Side-chain changes in a minibinder against papillomavirus protein E6

The starting design is a 65-residue minibinder of three helices, modelled against protein E6 from Firstpapillomavirinae. Its first helix lies across a largely hydrophobic surface edged with arginines, while the other two and the C-terminal loop meet an E6 helix. All structures and effects on binding described here come from computation rather than measurement.

Target sequence: MDDPEDVWKDYSFLSTCPCRFCSARLSRLDLVGFRDKKWRLIWRNGRPFAACAACVRALLFIERTTYPTVWKSIKQVEELEGKPICKIHVTCTYCGCVLGKDELLLKAWEGRSLRRVRNRWCGSCFDCNHPDPDPEAKTSGKYHAEGETSESES

Starting binder sequence: MDELELVREFLIDMLQFAAELRGGSFDETLELIEEELEKNDEKIKELIRIFKKFFPHVFDGLFRE

Computed backbone of the complex, before any changes:
Amino acid sequence: MDDPEDVWKDYSFLSTCPCRFCSARLSRLDLVGFRDKKWRLIWRNGRPFAACAACVRALLFIERTTYPTVWKSIKQVEELEGKPICKIHVTCTYCGCVLGKDELLLKAWEGRSLRRVRNRWCGSCFDCNHPDPDPEAKTSGKYHAEGETSESES
Amino acid sequence: MDELELVREFLIDMLQFAAELRGGSFDETLELIEEELEKNDEKIKELIRIFKKFFPHVFDGLFRE
Repeated sequence: MDDPEDVWKDYSFLSTCPCRFCSARLSRLDLVGFRDKKWRLIWRNGRPFAACAACVRALLFIERTTYPTVWKSIKQVEELEGKPICKIHVTCTYCGCVLGKDELLLKAWEGRSLRRVRNRWCGSCFDCNHPDPDPEAKTSGKYHAEGETSESES
Repeated sequence: MDELELVREFLIDMLQFAAELRGGSFDETLELIEEELEKNDEKIKELIRIFKKFFPHVFDGLFRE
């Protein structure tokens, strides 16, 4: 029985899986991106499919324009998930990459909010560097530690 | 099956694939979005226009080109 995580580690098998949406074979860059994003293969009628980077951008666009978006501050996200932001799975709104620890910590330090789309948290990664429409992130940010500071300092 | 219906079915499949692609579980809101797409032909026409302009490779694949 194949574990989806095990499958994405095997470039030779992944390279045989066409993009579900444009039917093209994944380019070398698509294969690297698919593996690095830890995407799972999807099976239809016993056939495996992946998604190329361009189609991932299209599907993420469709998803965020058809599903409601809910904005939460980093503190609220941590409360909802019960863990610190650097341990929460967050993907890029625009390319789908998994945001790294440094990206998440910077967003927390800047007082950024994340958006909830469908069943995932997302924000812009360093490479996309998109100015998210963020109704709560108005200033250069500060991060307030939970439980130790009861009042705003500035 | 006309072009609007074909695109509507493709979009529903795309949204389901996106959840499965990321290892997500069932999304209870998919049924609500499916219902909205069925009654909103203007949304579908706008998405066709956007796909043809910004994501043409996806739209061509939908019609096997």

On helix 1, binder Met14, Leu15, Phe17 and Leu21 together cover E6 Phe21, Trp39, Ile42, Leu59 and Ile62. Salt bridges join binder Asp13 and Glu20 to E6 Arg44, binder Arg22 to E6 Glu63, and binder Asp27 to E6 Arg118. Each candidate mutates the binder and is compared with the incumbent, the best design so far.

The first candidate carries Asp13→Gln + Ala18→Leu + Ser25→Arg, and the modelled interface improves. In helix 1, Ala18 only grazes the target, whereas leucine reaches E6 Trp39, Leu59, Leu60 and Glu63. Gln13 gives up the salt bridges to E6 Arg20 and Arg44, and loop position 25 makes no stable contact with either side chain. Filling hydrophobic space is a plausible source of the gain, though no mutation is tested alone. This candidate becomes the incumbent.

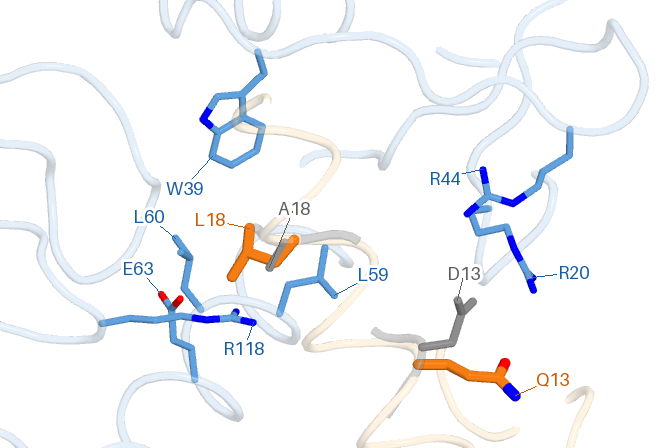
Ala18→Leu and Asp13→Gln near E6 Arg20, Trp39, Arg44, Leu59, Leu60 and Glu63, with old side chains gray, new ones orange and target residues blue. Dashes in these pictures mark polar contacts in a single prediction; a bond that most other predictions lack is treated as absent in the text.

With Leu15→Phe + Gly24→Phe + Leu32→Gln, predicted affinity is lower. Phe15 lies against E6 Tyr67 and Arg118 but loses the leucine's packing on Ile62 and Glu63 and its hydrogen bond to the Arg118 backbone contact. Binder Phe24 reaches E6 Arg120, and position 32 stays clear of the target. The pose shifts, perhaps because the ring fits poorly at position 15.

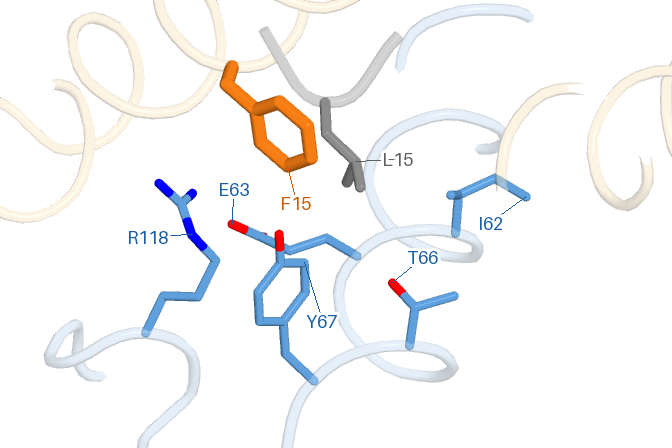
Leu15→Phe beside E6 Ile62, Glu63, Thr66, Tyr67 and Arg118.

Ile33→Thr makes the modelled interface deteriorate. The isoleucine, in helix 2, rests on E6 Thr66 and Tyr67, while the smaller, more polar threonine holds neither. The binder shifts and its Leu15 loses the hydrogen bond with E6 Arg118, suggesting that this patch helps position helix 1.

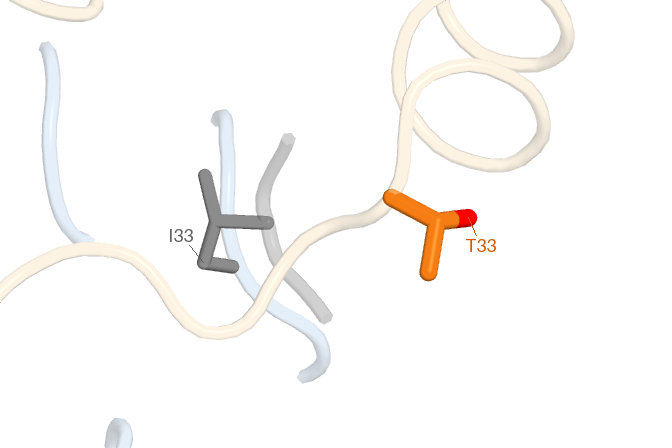
Ile33→Thr, with the old binder laid onto the new pose and no target residue close enough to draw.

For Gly24→Phe + Ile48→Val + Ile50→Lys, predicted affinity is higher. Phe24 only brushes E6 Arg120, position 48 remains out of contact, and Lys50 in helix 3 packs against E6 Phe61 as isoleucine did. Elsewhere, binder Leu21 reaches E6 Phe21, binder Thr29 hydrogen-bonds to E6 Tyr67, and binder Lys43 to the backbone of E6 Thr66, although some helix 1 packing is lost. The mutated residues' own contacts do not explain the gain. All three pass into the new incumbent.

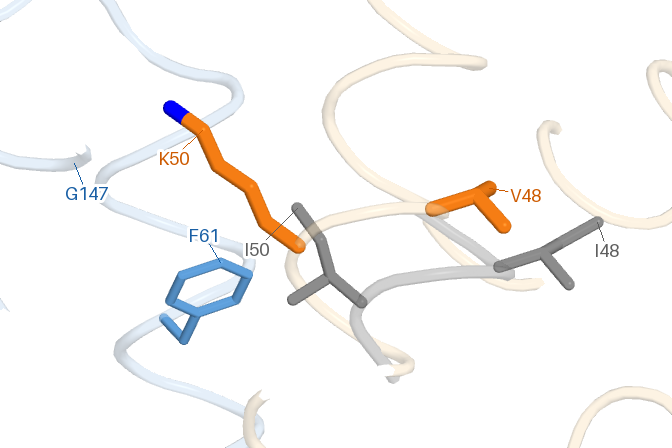
Ile50→Lys and Ile48→Val, shown with E6 Phe61 and Gly147.

Lys43→His lowers predicted affinity. From helix 3, the lysine packs along E6 Thr66 and hydrogen-bonds to its backbone, whereas histidine just skims Thr65 and Thr66. The shorter, stiffer side chain probably cannot make the same reach.

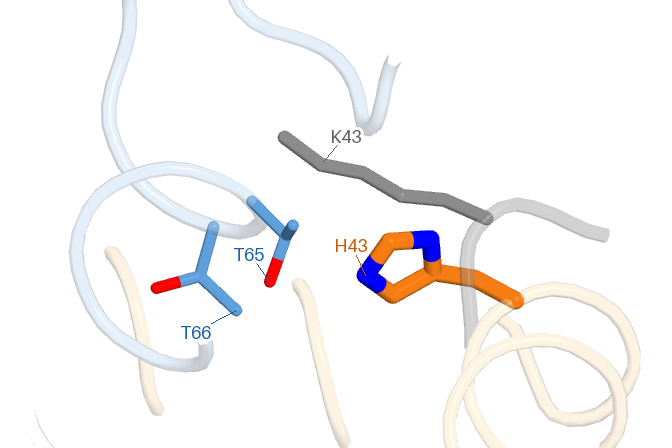
Lys43→His next to E6 Thr65 and Thr66.

Under Phe17→Met + Glu20→Arg + Arg22→Tyr, the modelled interface deteriorates sharply, and no reliable placement of the binder emerges. The mutations remove an aromatic ring from E6 Arg20, Phe21 and Ile42, along with the salt bridges to E6 Arg44 and Glu63. A positive charge at binder position 20 could also repel E6 Arg44, but the effects cannot be separated.

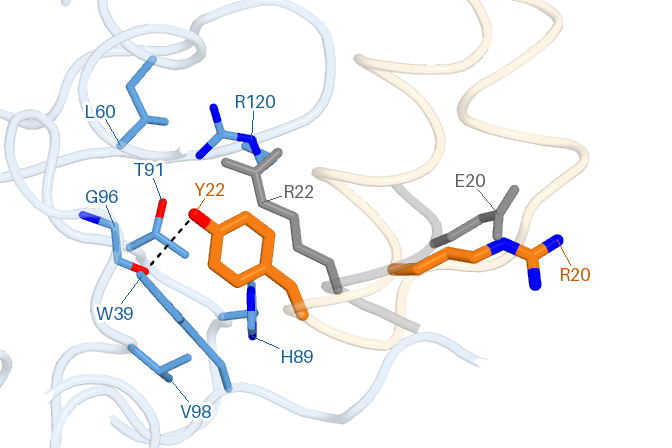
Arg22→Tyr and Glu20→Arg, with E6 Trp39, Leu60, His89, Thr91, Gly96, Val98 and Arg120.

Predicted affinity is lower with Thr29→Tyr. This helix 2 position still packs against E6 Tyr67 but no longer hydrogen-bonds to it, and binder Lys43 also loses its bond to E6 Thr66. New contacts from binder Phe24 and Asp27 do not compensate. The compact threonine seems better placed to offer a hydroxyl.

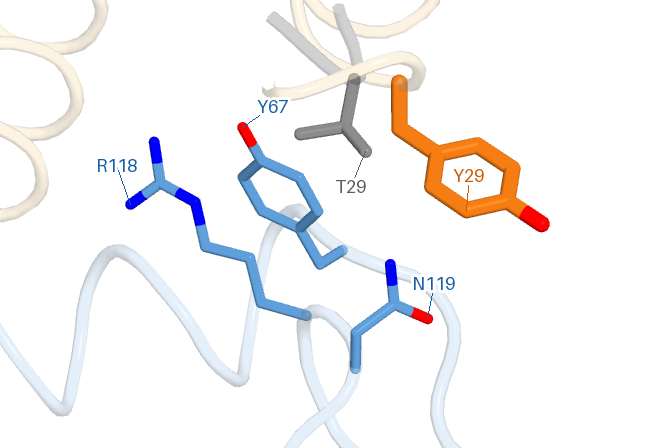
Thr29→Tyr near E6 Tyr67, Arg118 and Asn119.

The combination Phe24→Ala + Asp27→Trp + Leu47→Thr gives much lower predicted affinity. Neither Ala24 nor Trp27 holds the target, so the loop's salt bridge to E6 Arg118 disappears. In helix 3, Thr47 makes only glancing contact where leucine packed on E6 Thr65. Hydrogen bonds from binder Leu15 and Thr29 also go, consistent with a loosening around E6 Arg118 and Tyr67.

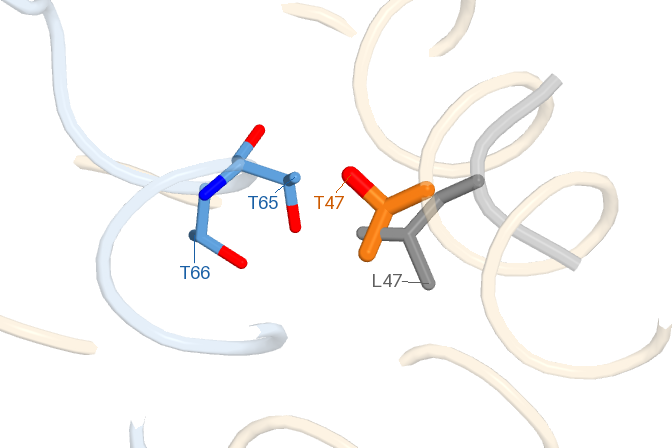
Leu47→Thr beside E6 Thr65 and Thr66.

Leu21→Met + Ile33→Arg + Phe51→Met causes a large deterioration of the modelled interface. Met21 keeps the backbone hydrogen bond with E6 Arg40 but loses Phe21 and Ala51. Arg33 preserves the packing on E6 Thr66 and Tyr67 while bringing a positive charge close to Arg118. Met51 touches the same residues as the phenylalanine. Repulsion and a looser hydrophobic fit may both contribute.

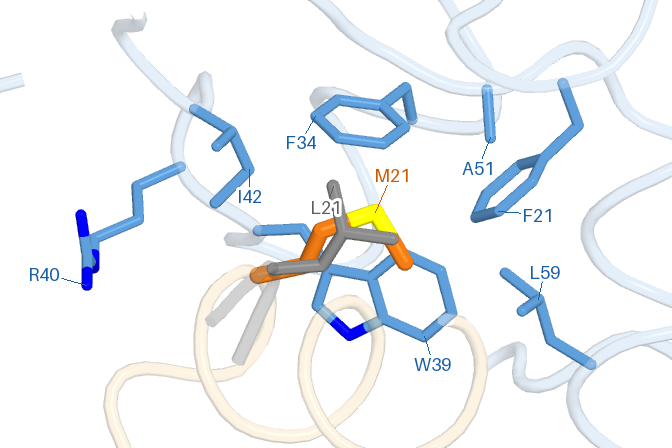
Leu21→Met among E6 Phe21, Phe34, Trp39, Arg40, Ile42, Ala51 and Leu59.

With Leu15→Phe + Phe51→Met + Phe55→Val, predicted affinity is far lower. The binder takes a different pose, in which Phe15 again lacks the leucine's hold on E6 Ile62 and Glu63. Neither Met51 nor Val55 reaches E6 Phe61, which both original rings contacted, so lost aromatic packing is another likely factor.

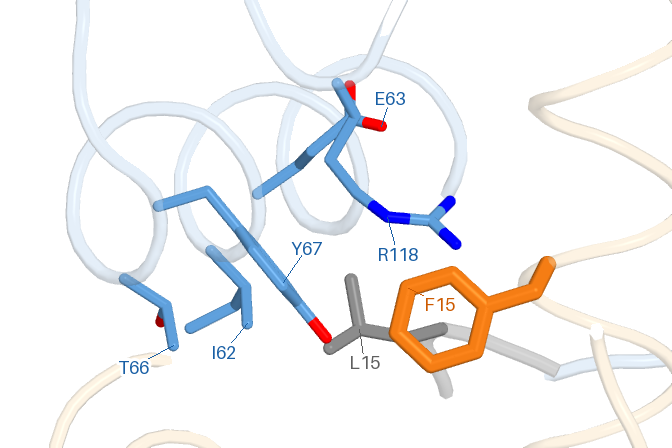
Leu15→Phe, drawn with E6 Ile62, Glu63, Thr66, Tyr67 and Arg118.

The modelled interface deteriorates markedly with Phe17→Asn + Thr29→Phe + Ile33→Leu. Asn17 gains a hydrogen bond to E6 Arg44 but leaves Ile42. Phe29 trades E6 Tyr67 for Arg118, and Leu33 keeps E6 Tyr67 without Thr66. As the pose shifts, binder Leu11, Met14 and Leu15 all come away from E6 Ile62, a loss that the new polar contact apparently cannot offset.

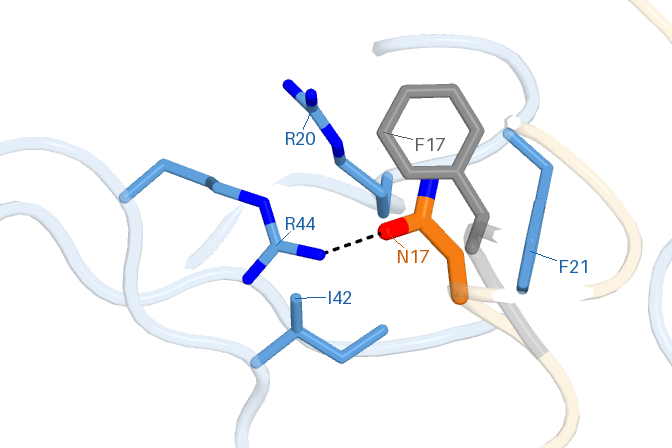
Phe17→Asn near E6 Arg20, Phe21, Ile42 and Arg44.

Phe55→Leu alone leaves predicted affinity much lower. In the C-terminal loop, phenylalanine spans E6 Arg57, Ala58 and Phe61, while leucine retains only Ala58. The binder shifts, and contacts are lost as far away as helix 1. Hydrophobicity is evidently insufficient here, and the broad, flat ring appears to anchor the pose.

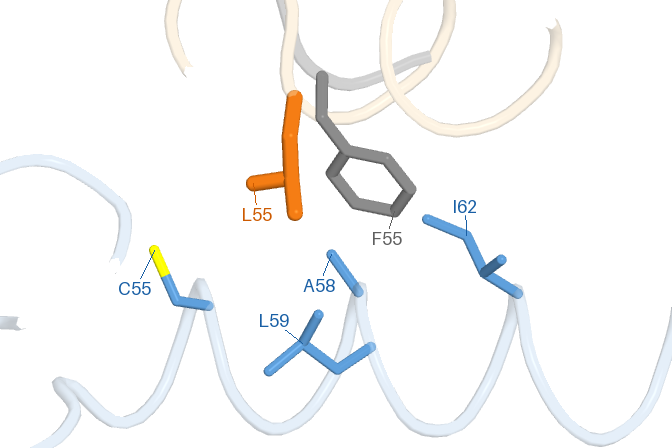
Phe55→Leu, with the old binder laid onto the new pose, near E6 Cys55, Ala58, Leu59 and Ile62.

Phe10→Met + Leu21→Trp + Leu30→Phe produces a severe deterioration of the modelled interface, with no dependable pose. In the incumbent, Phe10 touches E6 Ile62, Leu30 is peripheral, and Leu21 nests among E6 Phe21, Phe34, Trp39, Ile42 and Ala51. Tryptophan may be too large for that pocket, although it is not tested alone.

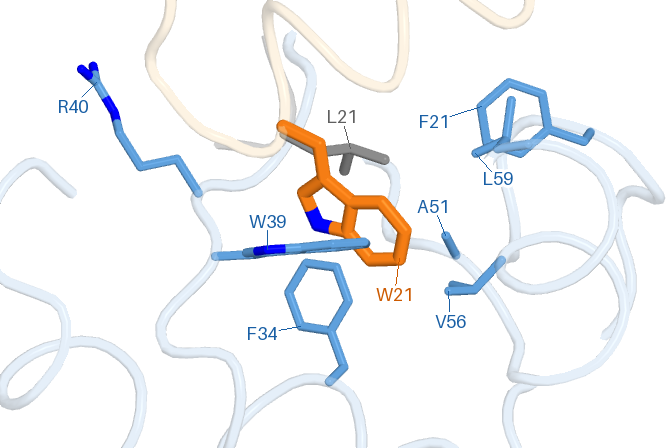
Leu21→Trp, with the variant laid onto the earlier pose, among E6 Phe21, Phe34, Trp39, Arg40, Ala51, Val56 and Leu59.

After Glu20→Met, predicted affinity is far lower. The salt bridge to E6 Arg44 is gone, and methionine instead lies against E6 Trp39 and Arg40 in a different pose. This single mutation suggests that the charge pair helps set the register of helix 1.

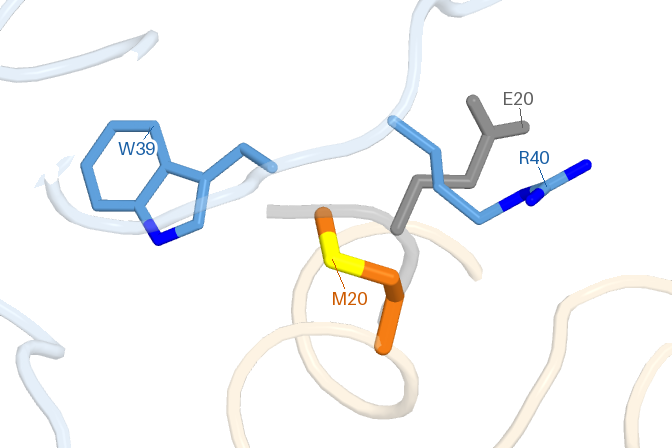
Glu20→Met, with the old binder laid onto the new pose, beside E6 Trp39 and Arg40.

For Leu11→Met + Leu21→Lys + Phe24→Ala, the modelled interface deteriorates greatly. In the altered pose, Met11 leaves E6 Ile62 and Ala24 makes no stable contact. Lys21 merely grazes E6 Arg40, having lost both the backbone hydrogen bond and the hydrophobic pocket, which is probably a poor home for a charge.

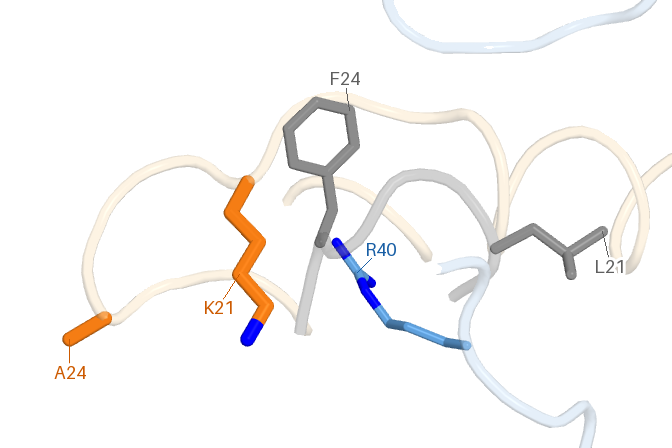
Leu21→Lys and Phe24→Ala, with the old binder laid onto the new pose, near E6 Arg40.

Phe54→Lys gives higher predicted affinity. The phenylalanine, at the end of helix 3, has no stable target contact, whereas lysine packs against E6 Phe61. Its flexible hydrocarbon stem may lie along the ring while leaving the charge exposed to water. This candidate replaces the incumbent.

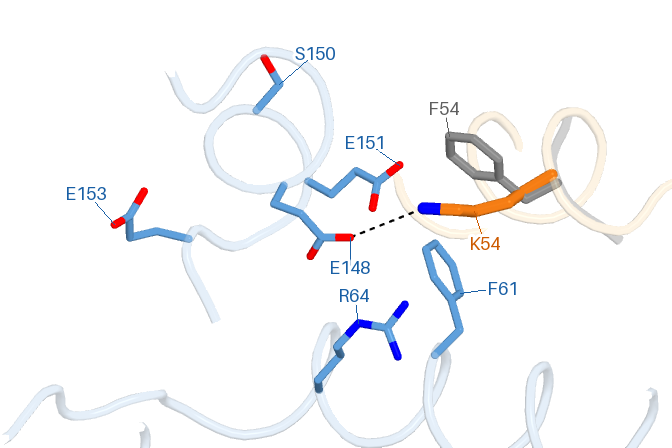
Phe54→Lys, shown with E6 Phe61, Arg64, Glu148, Ser150, Glu151 and Glu153.

That design is the best overall, carrying Asp13→Gln + Ala18→Leu + Gly24→Phe + Ser25→Arg + Ile48→Val + Ile50→Lys + Phe54→Lys. Its interface is modelled with confidence, and its predicted affinity is far higher than that of the starting design.

Final binder sequence: MDELELVREFLIQMLQFLAELRGFRFDETLELIEEELEKNDEKIKELVRKFKKKFPHVFDGLFRE

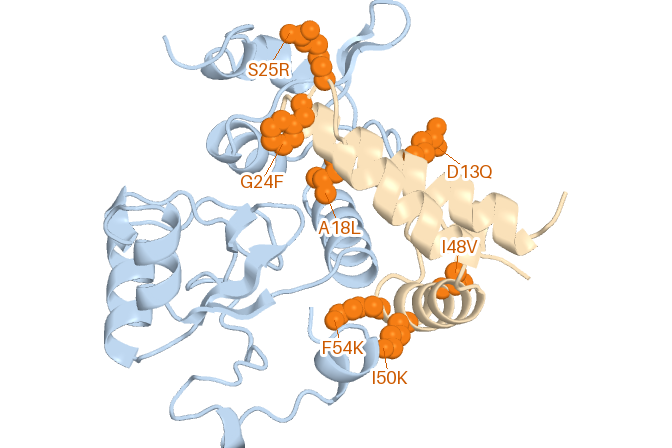
The final complex, with E6 pale blue, the binder pale orange and side chains that differ from the start as orange spheres.

Against this target, the predictions favor a closely fitting hydrophobic face on binder helix 1: Leu11, Met14 and Leu15 at E6 Ile62, Phe17 at E6 Phe21 and Ile42, Leu18 at E6 Trp39, Leu59 and Leu60, and Leu21 between E6 Phe34 and Trp39. Around it they favor complementary charges, most clearly binder Glu20 opposite E6 Arg44, with binder Arg22 and Asp27 retained opposite E6 Glu63 and Arg118. Single mutations support a small hydrogen-bonding side chain at binder position 29, a branched hydrophobic one at 33, lysines at 43 and 54, and an aromatic ring at 55.

The predictions disfavor removing the acid at binder position 20, enlarging Thr29, or shrinking Ile33 or Phe55. Phenylalanine at 15, arginine at 33 and replacements of Phe17, Leu21 or Phe51 also look worth avoiding, although that evidence comes only from combined mutations.